# Nanobody variants against a YqaJ viral recombinase domain-containing protein

The target was a YqaJ viral recombinase domain-containing protein from Alphaproteobacteria.

Target sequence, possibly a single domain: MIDASSFSSRHNAFWSNYTPTSEHYVRRINLEYAERWSPPLDKPMVPIRAALVAELAFARVCAKLSDIQADKIENIALADARRRMRPLLQDPLTLDHSITPEEDSQTSHMERILHSFFISKKKRIITRPVFAGCGYIDTSEGDIVIGGCLYEIKTVDRPFRSMDVRQLITYCALNNQSKQFDITNIGIINPRRGLYFEASVDAVSYEISGVSIQNLYDFIVHAISSGDISR

Starting nanobody, numbered sequentially along the chain: QGQLVESGGGLVQPGGSLRLSCADAGSIDGILIMGWYRQAPGKERELVARIFAADIAEYADFVKGRFTISRDNAKSTLYLQMNSLKPEDTAMYYCAKRLKISLRNSETYWGQGTRVTVSA

Predicted complex (target, then binder):
């Protein structure tokens, strides 16, 4: 059993075979299609702390959208962010360090621009959607669905990558099996860089694979159900 | 589209204040980037202030805390509050917005401008 993130970031032979033009598409996303909605944060931060700060910002927004009392948001959000990051690290002790004033300033900036982005869509919001597993992929959690668009929030200071697109398409393939959500679009959001991208799954499938999204879903589901990718 | 209309310019004494407004007849959402620029006679157009999502603002160095950009998305209106005005602030002031018109192209749309004159 693996999670959707592991499938999207590994198994390069599968992705090369079925999405052969993904690197070209992602280059165009970074050069042409990504849109700015906020100035970038320019102050560098140790990568682990930078990721914590981004997770904390999103966790604060999720708590706010769930009508958690204002005086409880910070403790709930910080505990949630630490819990989500702890399995990703070999030495998680730095996660337990207090949030510094600079870290809080960056967290508040990203919280404000994320909240502004989400409410600007004026659509129903589902935070932390849970996708039923399929085959060798276990139950997987995404970041946010707004209307018919599934977004992933990137926590690191880097350009968008093909694995970000792979991750979203994998969730959409799981959802196509389970019929849990009505998803027709995907998006990638990087609040540290103030950039986002969104497109229909049909357009994405054409650009990365040259086939219909339904065919691409069928390829993914077959691969994860056949056991050929199990380790 | 000639959808941006500036107002609020005029003649003011040094040290005075003005509030510029920019009405946008088109749609404004809270993530649209908008700004104020100015052009004095014989000079190049220069950024005065810019506003991003969540009303995050950037200012040119010459502003030095004297101006405040804001917007009211419900009224589709951008503002520039100008305090402690100096003769050097005399210029035509333009509202601008940046729109993505296709997957490959973004354009900056300009208003017609409003004149600000600061003199004794």
């Amino acid at each position: 059993m693996i999670d959707a993130s592991s499938f999207s970031s590994r198994h390069n032979a599968f992705w090369s075979n079925y999405t052969p033009t993904s690197e070209h598409y992602v280059r165009r996303i970074n050069l042409e299609y990504a849109e700015r909605w906020s100035p970038p944060l320019d102050k560098p931060m140790v990568p682990i702390r930078a990721a914590l700060v981004a997770e904390l910002a999103f966790a604060r927004v999720c708590a706010k959208l769930s009508d958690i009392q204002a005086d409880k948001i910070e403790n709930i959000a910080l505990a949630d962010a630490r819990r989500r990051m702890r399995p990703l690290l070999q030495d998680p002790l730095t996660l337990d360090h207090s949030i510094t004033p600079e870290e809080d300033s960056q967290t508040s900036h990203m919280e404000r621009i994320l909240h502004s982005f989400f409410i600007s869509k004026k659509k129903r919001i589902i935070t932390r959607p849970v996708f039923a597993g399929c085959g060798y992929i276990d139950t997987s959690e995404g970041d946010i669905v707004i209307g018919g668009c599934l977004y992933e929030i990137k926590t690191v200071d880097r350009p968008f990558r093909s694995m970000d697109v792979r991750q979203l398409i994998t969730y959409c393939a799981l959802n196509n099996q389970s019929k849990q959500f009505d998803i027709t679009n995907i998006g990638i959001i990087n609040p540290r860089r103030g950039l986002y991208f969104e497109a229909s799954v049909d357009a994405v499938s054409y650009e990365i694979s040259g086939v219909s999204i339904q065919n691409l879903y069928d390829f993914i589901v077959h691969a994860i159900s056949s056991g050929d990718i199990s380790r | 589209q000639g959808q941006l209309v500036e107002s609020g310019g005029g003649l003011v004494q040094p040290g005075g204040s003005l509030r510029l407004s920019c009405a946008d007849a088109g749609s404004i959402d809270g993530i649209l980037i908008m700004g104020w620029y100015r052009q004095a006679p014989g000079k190049e157009r220069e950024l005065v202030a810019r506003i991003f999502a969540a009303d995050i603002a950037e200012y040119a160095d010459f502003v030095k805390g004297r101006f405040t950009i804001s917007r009211d998305n419900a009224k589709s209106t951008l503002y520039l509050q100008m305090n402690s005005l100096k003769p050097e602030d005399t210029a035509m002031y333009y509202c601008a917005k940046r729109l993505k018109i296709s997957l490959r192209n973004s354009e900056t749309y300009w208003g017609q401008g409003t004149r600000v004159t600061v003199s004794a």

All structures and outcomes here were computed, and no affinity was measured.

## CDR3 and the CDR2 contact around target Pro39

In the starting nanobody, Ser106 to Gly reduced predicted binding. This CDR3 serine had no steady contact with the target, and the glycine variant could not be placed reliably. No lost contact explained the result, though extra flexibility in an unanchored stretch of loop may have been costly.

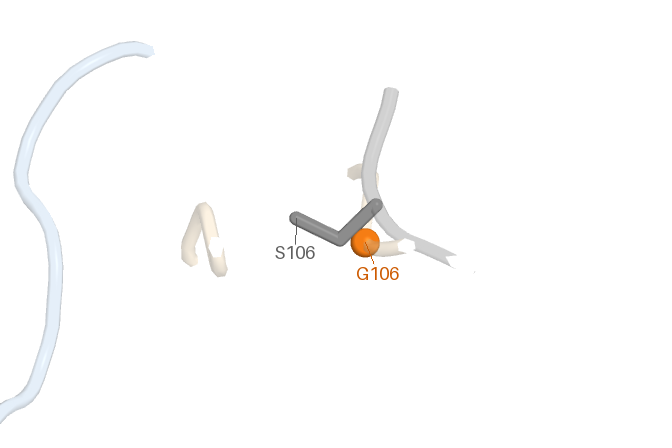
Ser106 to Gly, with the old side chain gray and the new orange; target residues, blue in close-ups, are too distant to appear here. Dashes in these pictures mark polar contacts in a single prediction; only those that persist from model to model count as bonds in the text.

Phe52 to Tyr, in CDR2, was likely a wash. Phenylalanine lay against target Arg36, Trp37, Ser38 and Pro39, and tyrosine kept all but Arg36. The shared aromatic ring seemed to do the work, so Phe52 stayed.

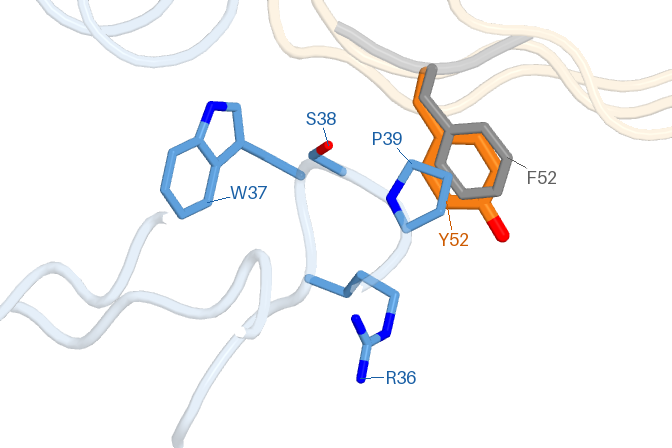
Phe52 to Tyr beside target Arg36, Trp37, Ser38 and Pro39.

Once Ile56 in CDR2 was mutated to Leu, the modelled interaction was undermined. Isoleucine had rested on target Pro39, whereas the leucine variant had no dependable pose. The two residues match in size, which suggested that the position of the branch mattered.

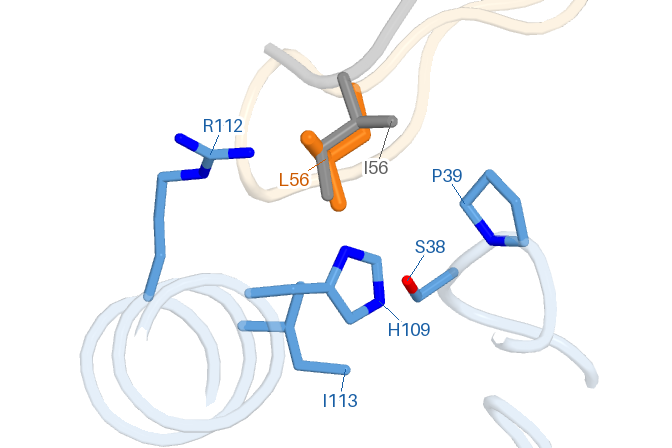
Ile56 to Leu near target Pro39, His109, Arg112 and Ile113.

For Ile56 to Val, the predicted consequence was a loss in binding. Valine retained isoleucine's branching but lacked one carbon, and the complex became uncertain. The shorter side chain may have covered target Pro39 less well. The starting design remained the current lead.

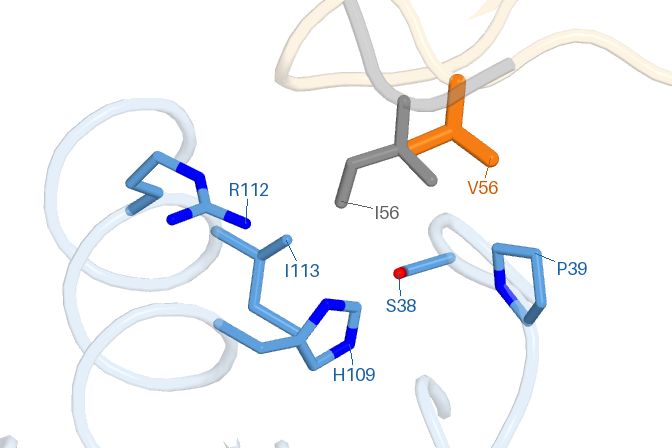
Ile56 to Val near target Ser38, Pro39 and Arg112.

## CDR3 and CDR1

In this binder, Asn105 to Arg boosted predicted binding. Neither residue made a steady target contact from this CDR3 position, but the interface shifted elsewhere. Binder Asp29 gained a salt bridge to target Lys122, binder Leu32 met target Tyr196, and binder Glu58 met target Pro39. Meanwhile, binder Ala53 lost its backbone hydrogen bond with target Trp37, and binder Ala54 stopped packing against target Arg112. The benefit therefore appeared indirect. This variant became the current lead.

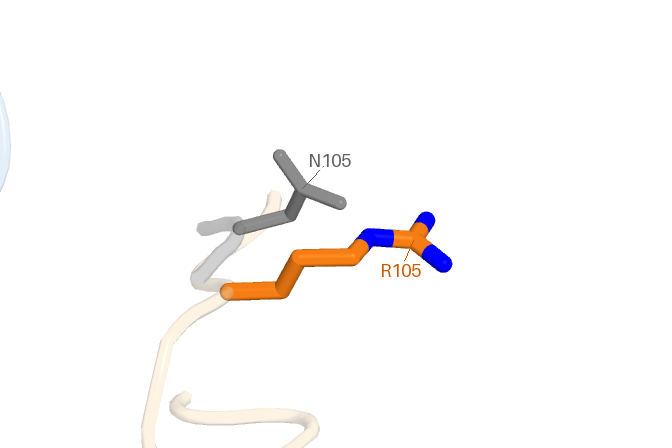
Asn105 to Arg, with the old binder laid onto the new pose and no target residue near enough to draw.

Lys100 to Asn, in CDR3, was likely a major setback. In the current lead, the lysine lay along target Tyr196 and formed a salt bridge with target Glu198. With asparagine, no convincing complex emerged. A short, neutral amide probably replaced neither lysine's hydrocarbon stem nor its charged tip.

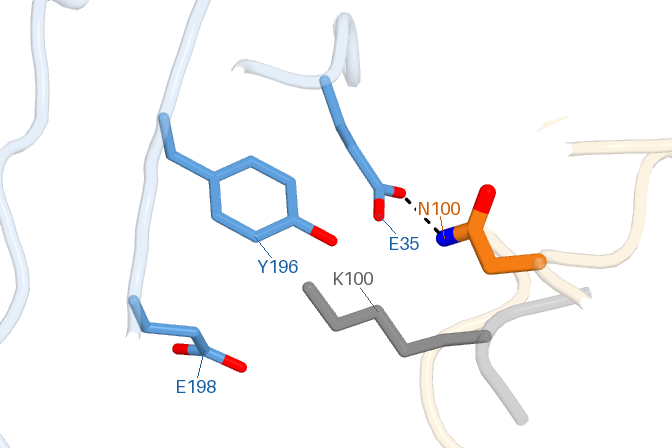
Lys100 to Asn with target Glu35, Tyr196 and Glu198.

Once Ile33 in CDR1 was changed to Tyr, the computed interaction was greatly strengthened. Both residues only grazed target Arg36, so direct contacts did not explain the gain. Elsewhere, binder Ile56 gained packing against target Arg112, while binder Arg50 came near target Arg36, a normally unfavorable pairing of positive charges. The larger ring may have helped settle the binding loops. Tyr33 joined Arg105 in the current lead.

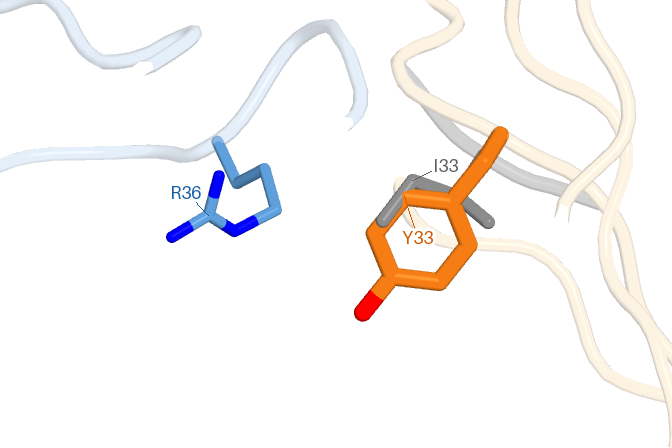
Ile33 to Tyr next to target Arg36.

The predicted consequence of Ser106 to Lys was a large loss in binding. By this stage, the CDR3 serine hydrogen-bonded to target Glu35. Lysine offered a complementary charge, yet the variant had no reliable binding mode. Its long side chain may have fitted poorly, or been repelled by the neighboring binder Arg104 and Arg105.

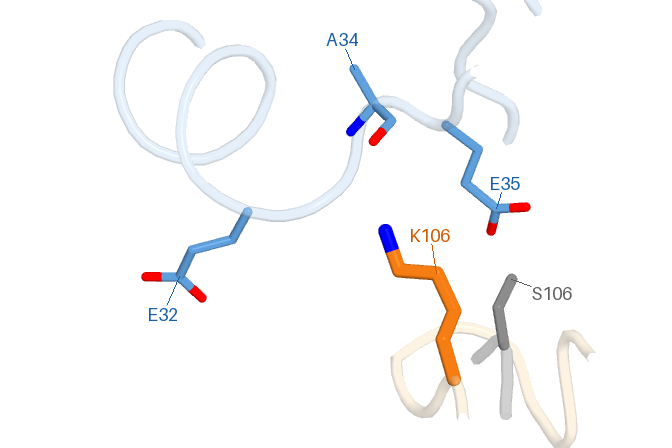
Ser106 to Lys near target Glu32, Ala34 and Glu35.

## Loops facing target Arg112, Glu35 and Glu198

In the current lead, Ala54 to Asp sharply reduced expected binding. The backbone of this CDR2 alanine had hydrogen-bonded to target Arg112. Aspartate formed no salt bridge with that arginine; the nanobody took a different pose, with Asp54 against target Thr94. The original site may have had too little room or water for a carboxylate.

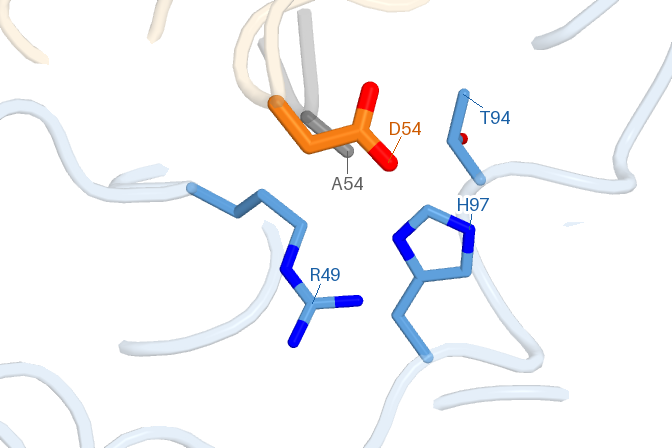
Ala54 to Asp, with the old binder laid onto the new pose, near target Arg49, Thr94 and His97.

Ser106 to Gly, now made alongside Tyr33 and Arg105, was likely an improvement. Glycine used its backbone to hydrogen-bond to target Glu35, the serine's former partner, and binder Lys100 gained packing against the same glutamate. With this stretch of CDR3 now anchored, removing the side chain may have allowed a closer fit, whereas in the starting design it may only have loosened the loop. Gly106 was carried forward in the current lead.

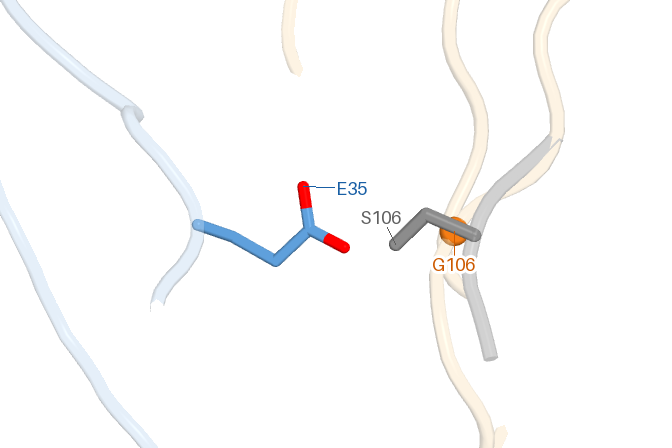
Ser106 to Gly beside target Glu35.

After Ser102 in CDR3 was mutated to Tyr, predicted binding stayed about level with the current lead. Serine had only brushed target Glu198, while tyrosine lay against it and hydrogen-bonded to target Asn185. However, binder Lys100 lost its contact with target Tyr196, as did binder Leu103 with target Ser200. Gains and losses apparently cancelled, and the mutation was not kept.

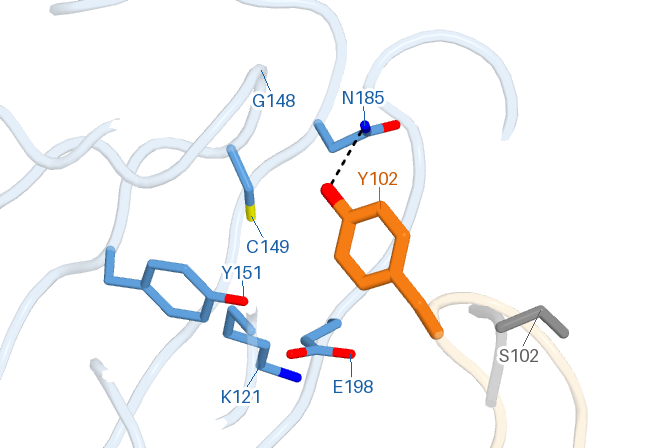
Ser102 to Tyr among target Lys121, Tyr151, Asn185 and Glu198.

For Ala54 to Trp, in CDR2, the computed result was a large loss in binding. The backbone hydrogen bond to target Arg112 survived, and the indole added contacts with target Trp37 and Ser116, so the contacts alone did not explain the decline. Taken with the aspartate variant, it suggested that this position suited a small residue.

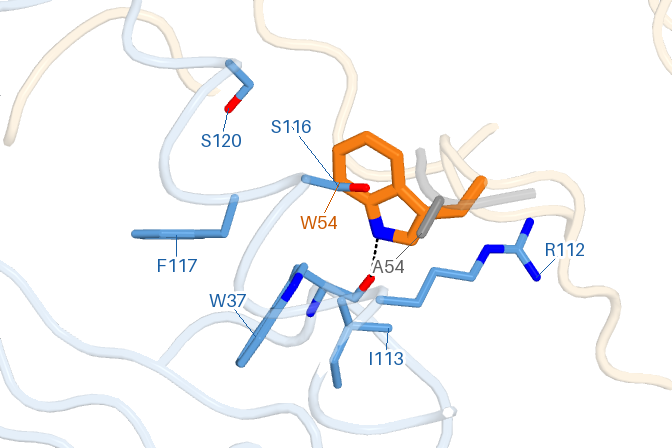
Ala54 to Trp among target Trp37, Arg112, Ser116 and Phe117.

In this binder, Ser102 to Asp did not appreciably alter predicted binding. Like serine, aspartate made only glancing contact with target Glu198, perhaps too little for the like charges to matter. This CDR3 position appeared to lie at a tolerant edge of the interface, and Ser102 stayed.

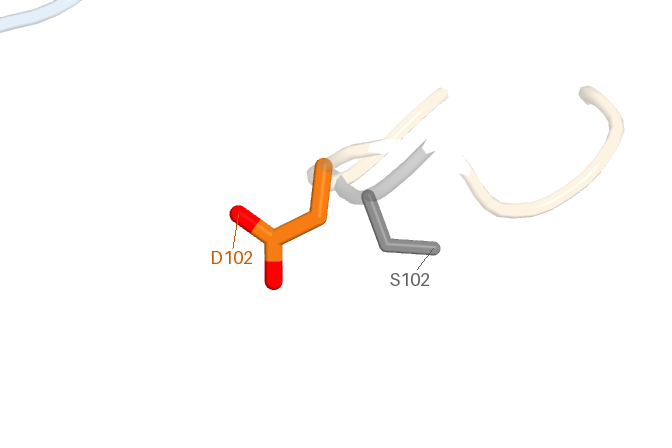
Ser102 to Asp, with no target residue near enough to draw.

## The hydrophobic side chains of CDR2

Ile56 to Gln was likely a severe setback. In the current lead, isoleucine touched both target Pro39 and Arg112, but the glutamine variant could not be positioned with confidence. A flexible, polar side chain was probably a poor match for the proline ring and arginine stem. As with leucine and valine, isoleucine's particular shape was also lost.

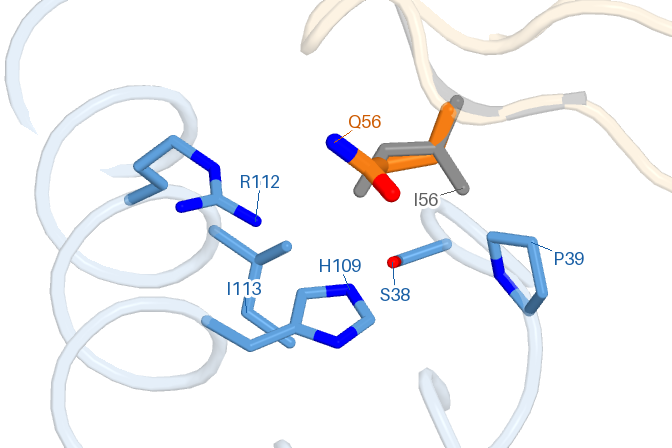
Ile56 to Gln near target Pro39, His109, Arg112 and Ile113.

Once Phe52 was mutated to Asn, the modelled interaction was badly undermined. The ring's contacts with target Arg36 through Pro39 disappeared, and in a different pose Asn52 touched target Leu93 and hydrogen-bonded to target Thr94. Since tyrosine had been tolerated, a broad aromatic surface seemed important for holding CDR2 in place. The current lead was unchanged.

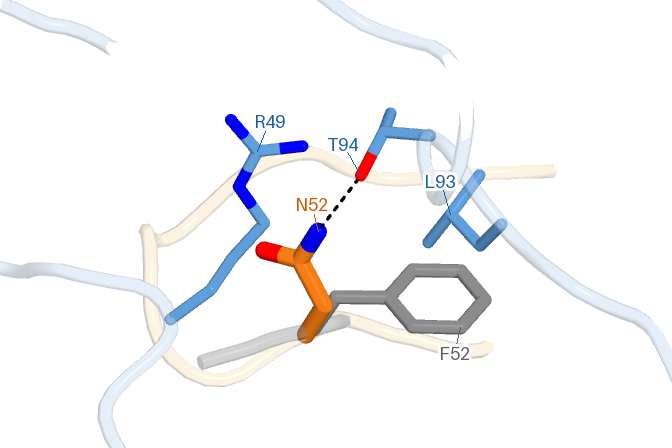
Phe52 to Asn, with the old binder laid onto the new pose, near target Arg49, Leu93 and Thr94.

## The whole interface

The best design overall combined Ile33 to Tyr, Asn105 to Arg and Ser106 to Gly. It had a confidently modelled interface and was predicted to bind far better than the starting nanobody.

Its sequence: QGQLVESGGGLVQPGGSLRLSCADAGSIDGILYMGWYRQAPGKERELVARIFAADIAEYADFVKGRFTISRDNAKSTLYLQMNSLKPEDTAMYYCAKRLKISLRRGETYWGQGTRVTVSA

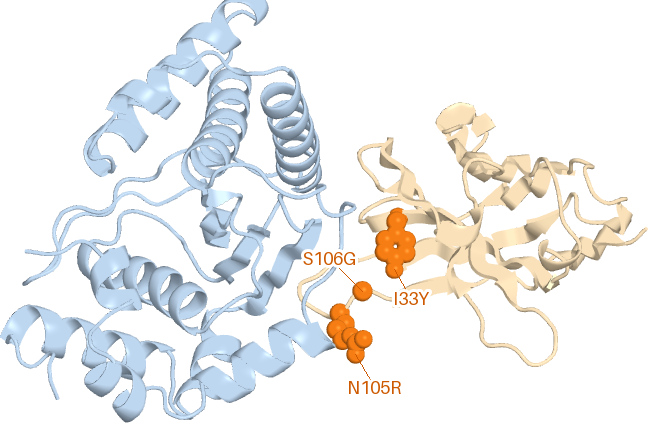
The final complex, with the target pale blue, the binder pale orange, and the changed residues Tyr33, Arg105 and Gly106 as orange spheres.

In CDR2, the predictions favored close hydrophobic fit: an aromatic residue at binder position 52 across target Arg36 through Pro39, and isoleucine at 56 against target Pro39 and Arg112. They also favored a small alanine at 54, whose backbone, like that of binder Asp55, hydrogen-bonded to target Arg112.

In CDR3, they favored a long, positive side chain at 100, reaching target Glu35, Tyr196 and Glu198. Glycine at 106 helped in the design carrying Tyr33 and Arg105, two residues whose own benefits seemed mainly indirect, although binder Arg105 touched target Tyr33 in the final model. Other contacts went untested by mutation: salt bridges from binder Asp29 and Arg98 to target Lys122 and Glu35, respectively, and packing by binder Leu32 and Leu103 around target Tyr196 through Ser200.

The predictions argued against polar amides at binder positions 52 and 56, even conservative swaps of Ile56, bulk or negative charge at 54, a short neutral residue at 100, and lysine at 106. Position 102 tolerated both replacements tried but gained from neither.